# Fitting a helical minibinder to SEC13

This site on the protein transport protein SEC13 offers aromatic and aliphatic side chains on beta strands, bordered by loops with polar groups. A binder has to cover that uneven, greasy surface from fairly rigid helices, while giving the polar rim hydrogen bonds to replace those it makes with water.

The target sequence is: MVSWAPHEIGCLLACASSDGHVSVLEFRDNSWTHQIFHAHGMGVNSVSWAPAAAPGSIISATANTGQIRRFVTGGSDNMVKIWDYNPETKAYVTSNVLEGHTDWVRDVSWSPSILSKSYIASASQDKTVRIWTSDPSNPNEWASHQLHFDAVVWRVSWSLSGNILAISGGDNKVSLWKENLKGEWEKVKDIEE

The starting design, a 63-residue minibinder, is: SFREVAEAGLELILEFLRQGHHSEEEEEEFIRRVRAAAADKLTDQEKPAFEEFLRLALKILQQ

This is the structural model for those sequences.
């Protein structure tokens, strides 16, 4: 599983490995550099970059002067972890561990939406999807909303605008979900494949 | 751009790895073929960097 960083922060590729490591490859000055670090015991199954701009930055010109460089990982240790780049050490460090899943995390996806909140979706063998949200006023605090399914959940994917979440699992169905004005998640469609 | 070529090269690496176990000879032939396909899209300075990318990505993703 691989994820390309937003173009704004550079030519960066994050690679998830079944050996439990993440590799970050950066192309700069006509050469590649890489760093490797341990992320999840028993393997990293998925990786996804955050948008380069903070939520709400379109609304407020002073909300953020720098680019965000962070990503989320999900692994076979049942954890979802957020990694932030430290420019002083030039290394990625864990800023949050999002606990709640009771079996392997199979997929993670950071929503491209920057309008109001940060959204992360995680799919698990525990037959749930968790939707993790963070408000810009408390950016290091994450709340979760849990969606229950009849089978293992393999994949989560945000639409290009970030307003629709596609979920697929062991029942060979894709379901589409939206957040309503009350902050509740509703299924809007089932697609059978 | 270099990133667009690297993205295309990564897709080819992922296809190559789906085919299963590969010898060092098969990896070198793969790199040669991808290098040849990318040759007219890269500057002379970018060509060694692209080959380095292919080797690094193959090594990381085979694990």
């Amino acid at each position: 599983m691989v994820s390309w960083a937003p173009h704004e922060i550079g030519c960066l590729l994050a690679c998830a490995s079944s050996d439990g490591h993440v590799s970050v490859l950066e192309f700069r000055d006509n050469s590649w550099t890489h760093q490797i670090f341990h992320a999840h015991g028993m393997g990293v199954n998925s990786v996804s970059w955050a948008p380069a701009a903070a939520p709400g930055s379109i609304i407020s010109a002073t909300a953020n002067t720098g680019q965000i460089r962070r990503f989320v990982t999900g692994g076979s240790d049942n954890m979802v972890k957020i990694w932030d780049y430290n420019p002083e050490t030039k290394a990625y460090v864990t800023s949050n561990v999002l606990e709640g899943h009771t079996d392997w995390v199979r997929d993670v996806s950071w929503s491209p939406s920057i309008l109001s909140k940060s959204y992360i979706a995680s799919a698990s063998q525990d037959k749930t999807v968790r939707i993790w949200t963070s408000d810009p006023s408390n950016p290091n605090e994450w709340a979760s909303h849990q969606l229950h399914f009849d089978a293992v959940v393999w994949r989560v994917s945000w639409s290009l605008s970030g307003n629709i979440l596609a979920i697929s699992g062991g029942d060979n169905k894709v379901s589409l979900w939206k957040e309503n004005l009350k902050g509740e998640w509703e299924k809007v469609k089932d697609i059978e494949e | 751009s270099f990133r667009e070529v690297a993205e295309a090269g990564l897709e080819l690496i992922l296809e190559f790895l789906r085919q299963g176990h590969h010898s060092e000879e098969e990896e070198e032939e793969f790199i040669r073929r991808v290098r040849a396909a990318a040759a007219d899209k890269l500057t002379d300075q970018e060509k060694p960097a692209f080959e380095e990318f292919l080797r690094l990505a193959l090594k990381i993703l085979q694990q």

Every structure and every effect on binding described here comes from computation, not measurement.

The binder meets the target with helices 1 and 3. On helix 1, Arg3, Ala6, Glu7 and Leu10 gather around the target's Trp4, while Phe2 lies against the target's Phe27 and Trp32. Helix 3 lays Phe53, Leu56, Ile60 and Leu61 across the strands. Each candidate is made from the best design so far, called the parent, and is compared with it. Mutations are always in the binder.

## 1. Positions 45, 52, 53 and 60

Mutating glutamine 45 to leucine, glutamate 52 to isoleucine, phenylalanine 53 to tryptophan and isoleucine 60 to leucine gives a far poorer predicted binder. All lie on helix 3. In the parent, Phe53 nests among the target's Trp4, Leu13, Leu25 and Trp32, and Ile60 covers the target's Cys15, Ser23 and Leu25. Binder Gln45 hydrogen-bonds to target Asn30, and binder Glu52 only grazes target Trp32.

The candidate cannot be placed reliably, so its contacts are unknown. Leucine lacks glutamine's hydrogen-bonding amide, and tryptophan may crowd the space around position 53, but no single mutation can be blamed.

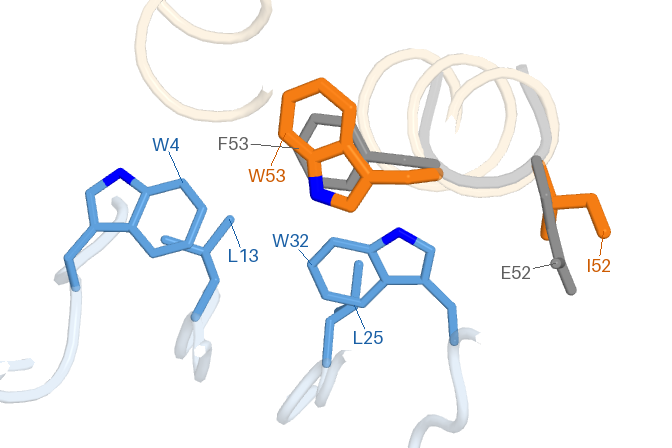
Phenylalanine 53 to tryptophan and glutamate 52 to isoleucine, with old side chains in gray, new ones in orange, and target Trp4, Leu13, Leu25 and Trp32 in blue. In every panel, a dashed line is a polar contact in that particular model; the discussion ignores those that don't recur across predictions.

## 2. Positions 3, 7, 60 and 63

With arginine 3 to glutamate, glutamate 7 to methionine, isoleucine 60 to phenylalanine and glutamine 63 to lysine, the candidate is predicted to bind much worse. The parent's Arg3 lies along the target's Trp4, His7 and Cys11 and hydrogen-bonds to the backbone of target Ala5 and Gly10. Glutamate is shorter and cannot donate such bonds. That is a plausible cost, although the other mutations may contribute and no dependable complex emerges to separate them.

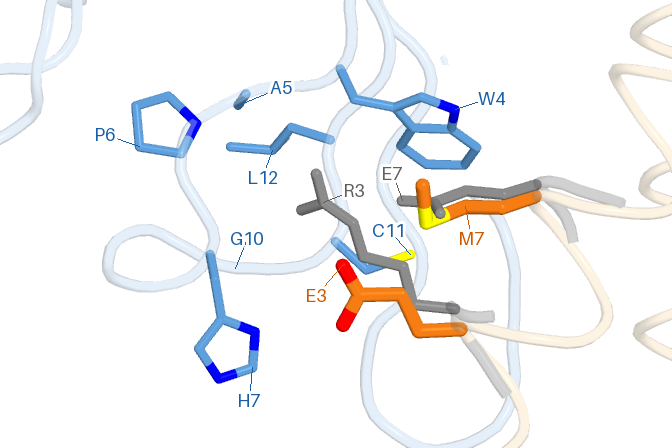
Arginine 3 to glutamate and glutamate 7 to methionine, near target Trp4, Ala5, His7, Gly10 and Cys11.

## 3. Position 10

Leucine 10 to tryptophan is predicted to impair binding. From helix 1, the parent's leucine touches the target's Val2, Trp4 and Leu13, whereas the candidate's placement is uncertain. The indole is probably too bulky for this spot, a reminder that a hydrophobic patch does not welcome every hydrophobic side chain.

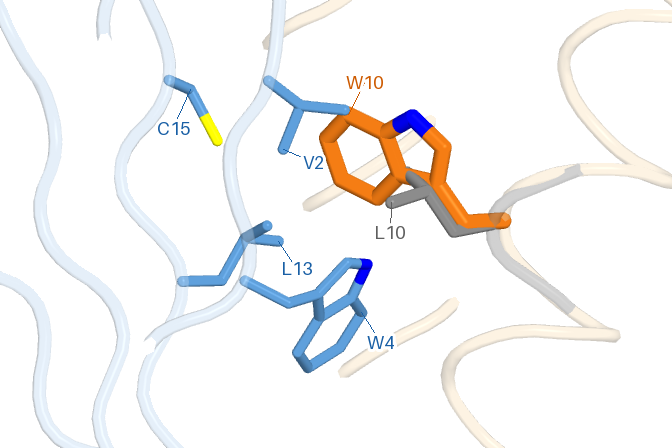
Leucine 10 to tryptophan, with target Val2, Trp4, Leu13 and Cys15.

## 4. Position 53

Changing phenylalanine 53 to valine leaves the candidate far behind in the prediction. The parent's ring spans the target's Trp4, Leu13, Leu25 and Trp32, and without it no convincing binding mode appears. Valine is still hydrophobic, but presumably too short to reach across this cluster.

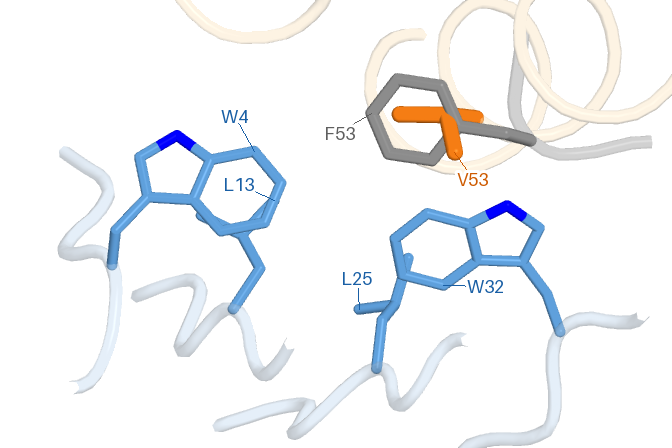
Phenylalanine 53 to valine, among target Trp4, Leu13, Leu25 and Trp32.

## 5. Position 7

A candidate carrying only glutamate 7 to isoleucine is predicted to bind much more weakly. The parent's Glu7 rests against the target's Trp4, so a greasier residue might seem suitable, yet the candidate finds no well-defined position on the target. The contact alone does not explain so large a loss. Glutamate may lay its flexible methylenes on the ring while keeping its charge in water, something the beta-branched isoleucine cannot imitate.

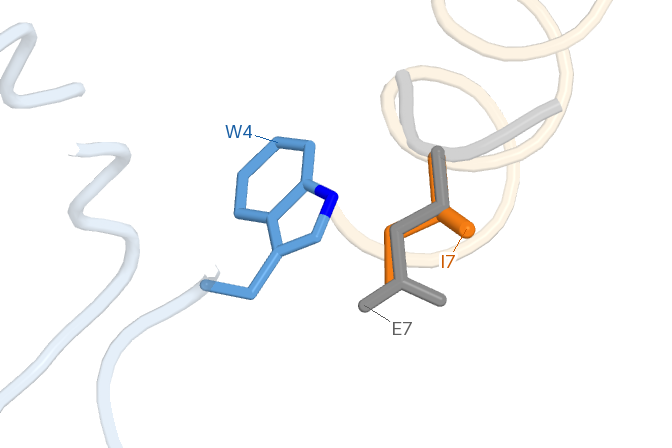
Glutamate 7 to isoleucine, beside target Trp4.

## 6. Positions 6, 10, 56 and 63

Together, alanine 6 to glutamine, leucine 10 to phenylalanine, leucine 56 to phenylalanine and glutamine 63 to aspartate are predicted to impair binding severely. In the parent, Ala6 and Leu10 touch target Trp4, Leu56 meets target His34, and the backbone of Gln63 bonds to target Ser18. The new arrangement is too uncertain to read. Added rings could crowd the interface, or a polar amide could sit poorly beside the tryptophan.

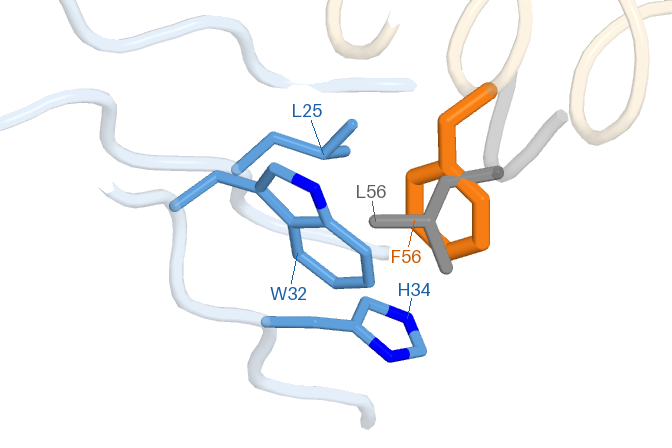
Leucine 56 to phenylalanine, with target Leu25, Trp32 and His34.

## 7. Position 53

Phenylalanine 53 to isoleucine makes a much poorer predicted binder. No trustworthy fit replaces the ring's contacts with the target's tryptophans and leucines. Isoleucine is larger than valine yet also falls far short, which suggests that this hollow needs the reach and flat shape of a phenyl ring.

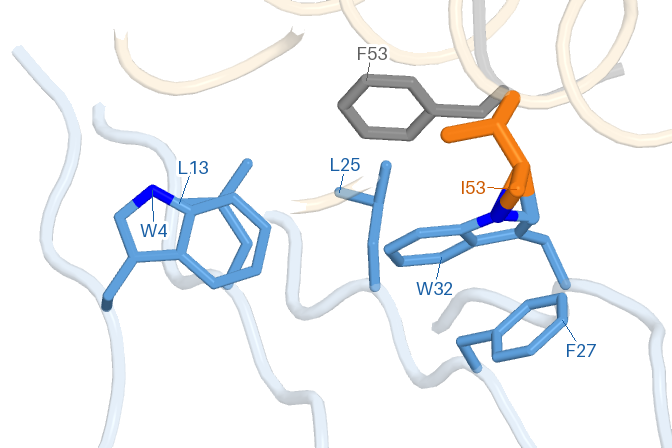
Phenylalanine 53 to isoleucine, among target Trp4, Leu13, Leu25, Phe27 and Trp32.

## 8. Positions 3, 10, 46 and 53

The combination of arginine 3 to lysine, leucine 10 to methionine, glutamate 46 to aspartate and phenylalanine 53 to glutamate comes out far behind in the prediction. Its geometry on the target is unresolved. A charge facing the hydrophobic cluster is a likely liability, given the single mutations at position 53. Lysine also lacks the forked hydrogen-bonding head of the parent's Arg3, whereas binder Glu46, which just brushes target Asn30, has little contact to lose. The starting design remains the parent.

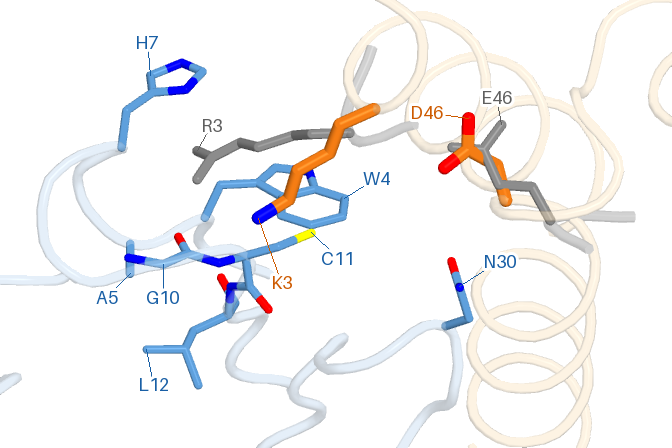
Arginine 3 to lysine and glutamate 46 to aspartate, overlaid on the parent's pose, with target Trp4, Ala5, His7, Gly10, Cys11 and Asn30.

## 9. Position 63

Glutamine 63 to asparagine is predicted to improve binding. This C-terminal residue makes a backbone hydrogen bond to the target's Ser18 both before and after. The side chain keeps its amide and loses a methylene, and the contacts do not reveal why that helps. Asn63 is carried forward.

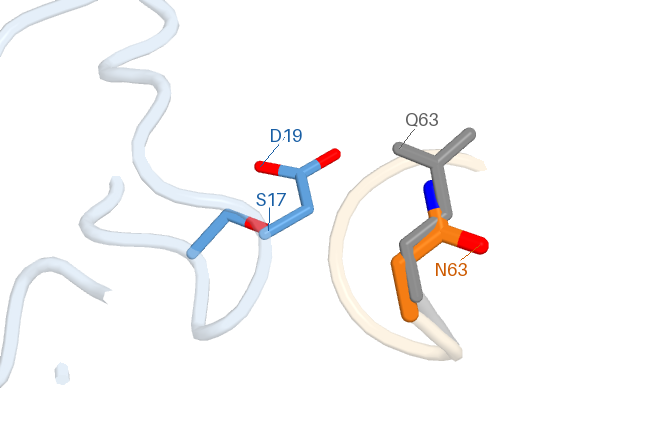
Glutamine 63 to asparagine, near target Ser17 and Asp19.

## 10. Position 6

With alanine 6 to leucine, the candidate is predicted to bind much more tightly. Alanine touches only the target's Trp4, while leucine reaches from helix 1 to both Trp4 and Trp32. It probably fills space that a methyl group leaves open, burying more aromatic surface.

The surroundings shift too. Binder Leu56 gains contact with target Leu25, binder Phe2 leaves target Trp32, and binder Arg3 loses its contact with target Cys11 and its bond to the backbone of target Gly10. A favorable mutation need not preserve every existing contact. This candidate becomes the parent.

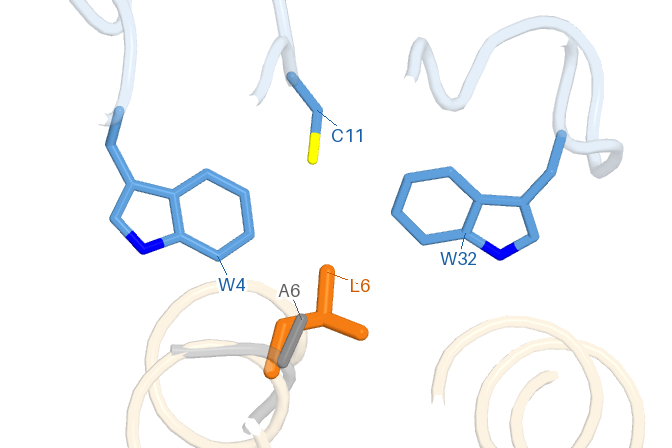
Alanine 6 to leucine, with target Trp4, Cys11 and Trp32.

## 11. Positions 10, 17, 49 and 56

Mutating leucine 10 to threonine, leucine 17 to valine, alanine 49 to asparagine and leucine 56 to methionine yields a better predicted binder. On helix 3, Asn49 keeps alanine's contact with target Phe27 and its backbone bond to target Trp32, and adds a hydrogen bond to target Asn30. Binder Met56 covers the target's Leu25 and Trp32, as the leucine does.

On helix 1, Thr10 only skims the target's Val2, Trp4 and Leu13, while Leu14 now reaches target Val2. Binder position 17 makes no lasting contact in either form. The added hydrogen bond is an attractive explanation, but this comparison does not isolate it. All four mutations are kept.

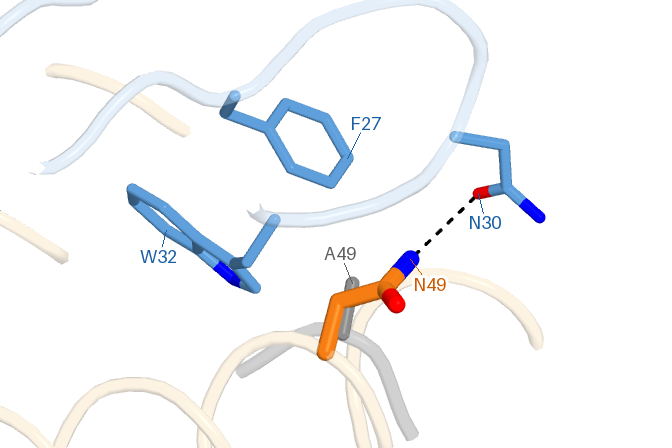
Alanine 49 to asparagine, with target Phe27, Asn30 and Trp32.

## 12. Position 55

Arginine 55 to histidine leaves predicted binding about the same. Although it sits on helix 3, this position does not steadily engage the target with either side chain. Binder Met56 loses its contact with target Leu25 at no evident cost. The parent is retained.

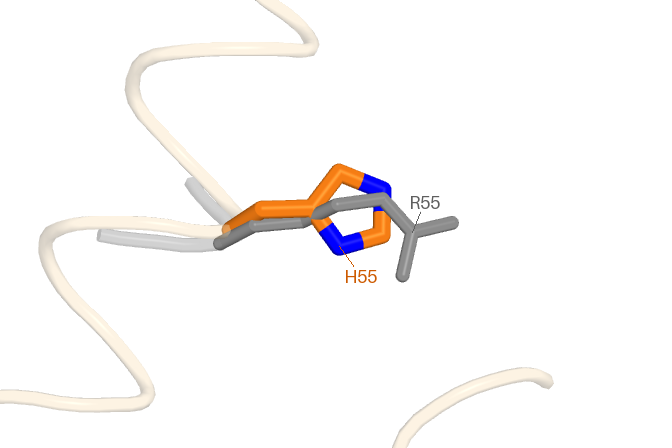
Arginine 55 to histidine, with no target residue near enough to draw.

## 13. Positions 6, 7, 45 and 60

A candidate with leucine 6 to valine, glutamate 7 to aspartate, glutamine 45 to methionine and isoleucine 60 to glutamine is predicted to bind far worse. No reliable complex results, so the clues come from the parent. Binder positions 6 and 7 both become shorter beside target Trp4, and position 45 loses the amide suited to bonding with target Asn30. A polar group also replaces Ile60, which covers the target's Cys15, Ser23, Leu25 and His34. Any of these could contribute.

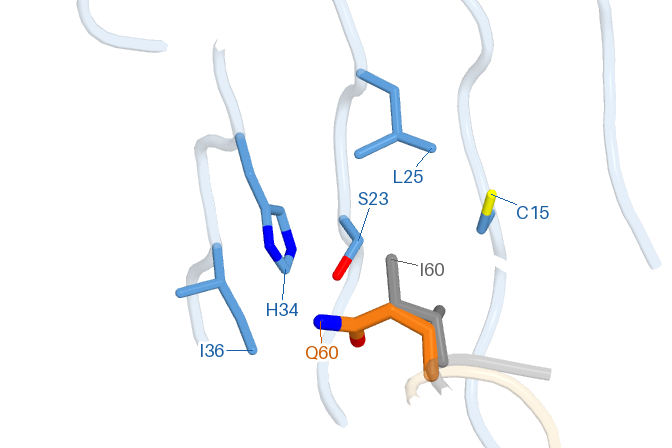
Isoleucine 60 to glutamine, overlaid on the parent's pose, with target Cys15, Ser23, Leu25, His34 and Ile36.

## 14. Positions 29, 31, 49 and 61

Glutamate 29 to arginine, isoleucine 31 to threonine, asparagine 49 to alanine and leucine 61 to glutamine together come out behind in the prediction. With alanine back at binder position 49, its hydrogen bond to target Asn30 disappears, as does the one from binder Gln45. Binder Gln61 still touches target Val2, but trades leucine's contact with target Cys15 for bonds to the backbone of target Met1 and Ala16.

New hydrogen bonds may not repay the cost of stripping water from an amide. Positions 29 and 31, on helix 2, stay clear of the target but could affect the binder's fold, so the cause remains open.

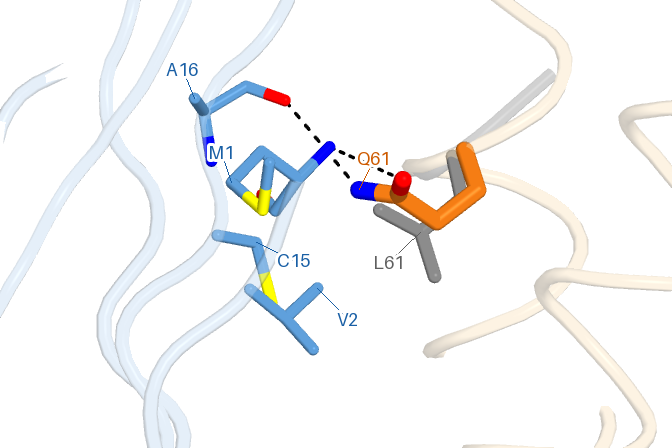
Leucine 61 to glutamine, with target Met1, Val2, Cys15 and Ala16.

## 15. Position 47

Lysine 47 to arginine comes out roughly level with the parent in the prediction. The mutation preserves a positive charge at a helix 3 position with no persistent target contact. Binder Phe2 regains contact with target Trp32 without a clear benefit, and the mutation is not kept.

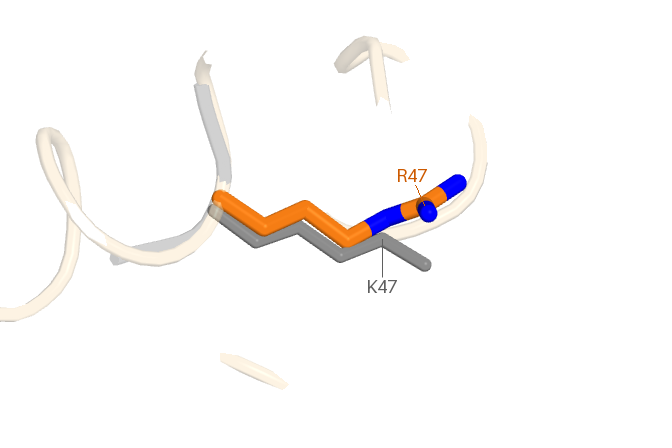
Lysine 47 to arginine, with no target residue close enough to show.

## What the predictions favor at this site

The best design is candidate 11: SFREVLEAGTELILEFVRQGHHSEEEEEEFIRRVRAAAADKLTDQEKPNFEEFLRMALKILQN

It differs from the start at Leu6, Thr10, Val17, Asn49, Met56 and Asn63, and is predicted to bind far better.

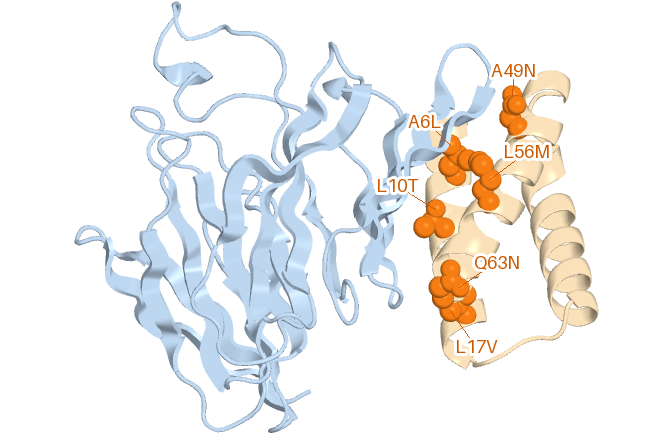
The final complex, with the target in pale blue, the binder in pale orange and side chains that differ from the start as orange spheres.

The predictions favor closely fitted hydrophobic cover for the target's Trp4 and Trp32. The clearest evidence supports phenylalanine at binder position 53, leucine at 6 and keeping glutamate at 7. Binder Met56, Ile60, Leu61 and Leu14 extend the nonpolar surface over the target's Leu25, Cys15 and Val2, though none is tested alone.

At the rim, the favored design offers polar partners: Arg3 for the backbone of target Ala5, and the amides of Gln45 and Asn49 for target Asn30, all supported only by combined mutations. Asparagine is preferred to glutamine at position 63, and position 10 accepts a small threonine in the final context.

The predictions argue against valine or isoleucine at binder position 53, isoleucine at 7 and tryptophan at 10. More tentatively, they discourage polar replacements at 60 and 61, while the swaps tried at the noncontacting positions 47 and 55 offer no clear predicted gain.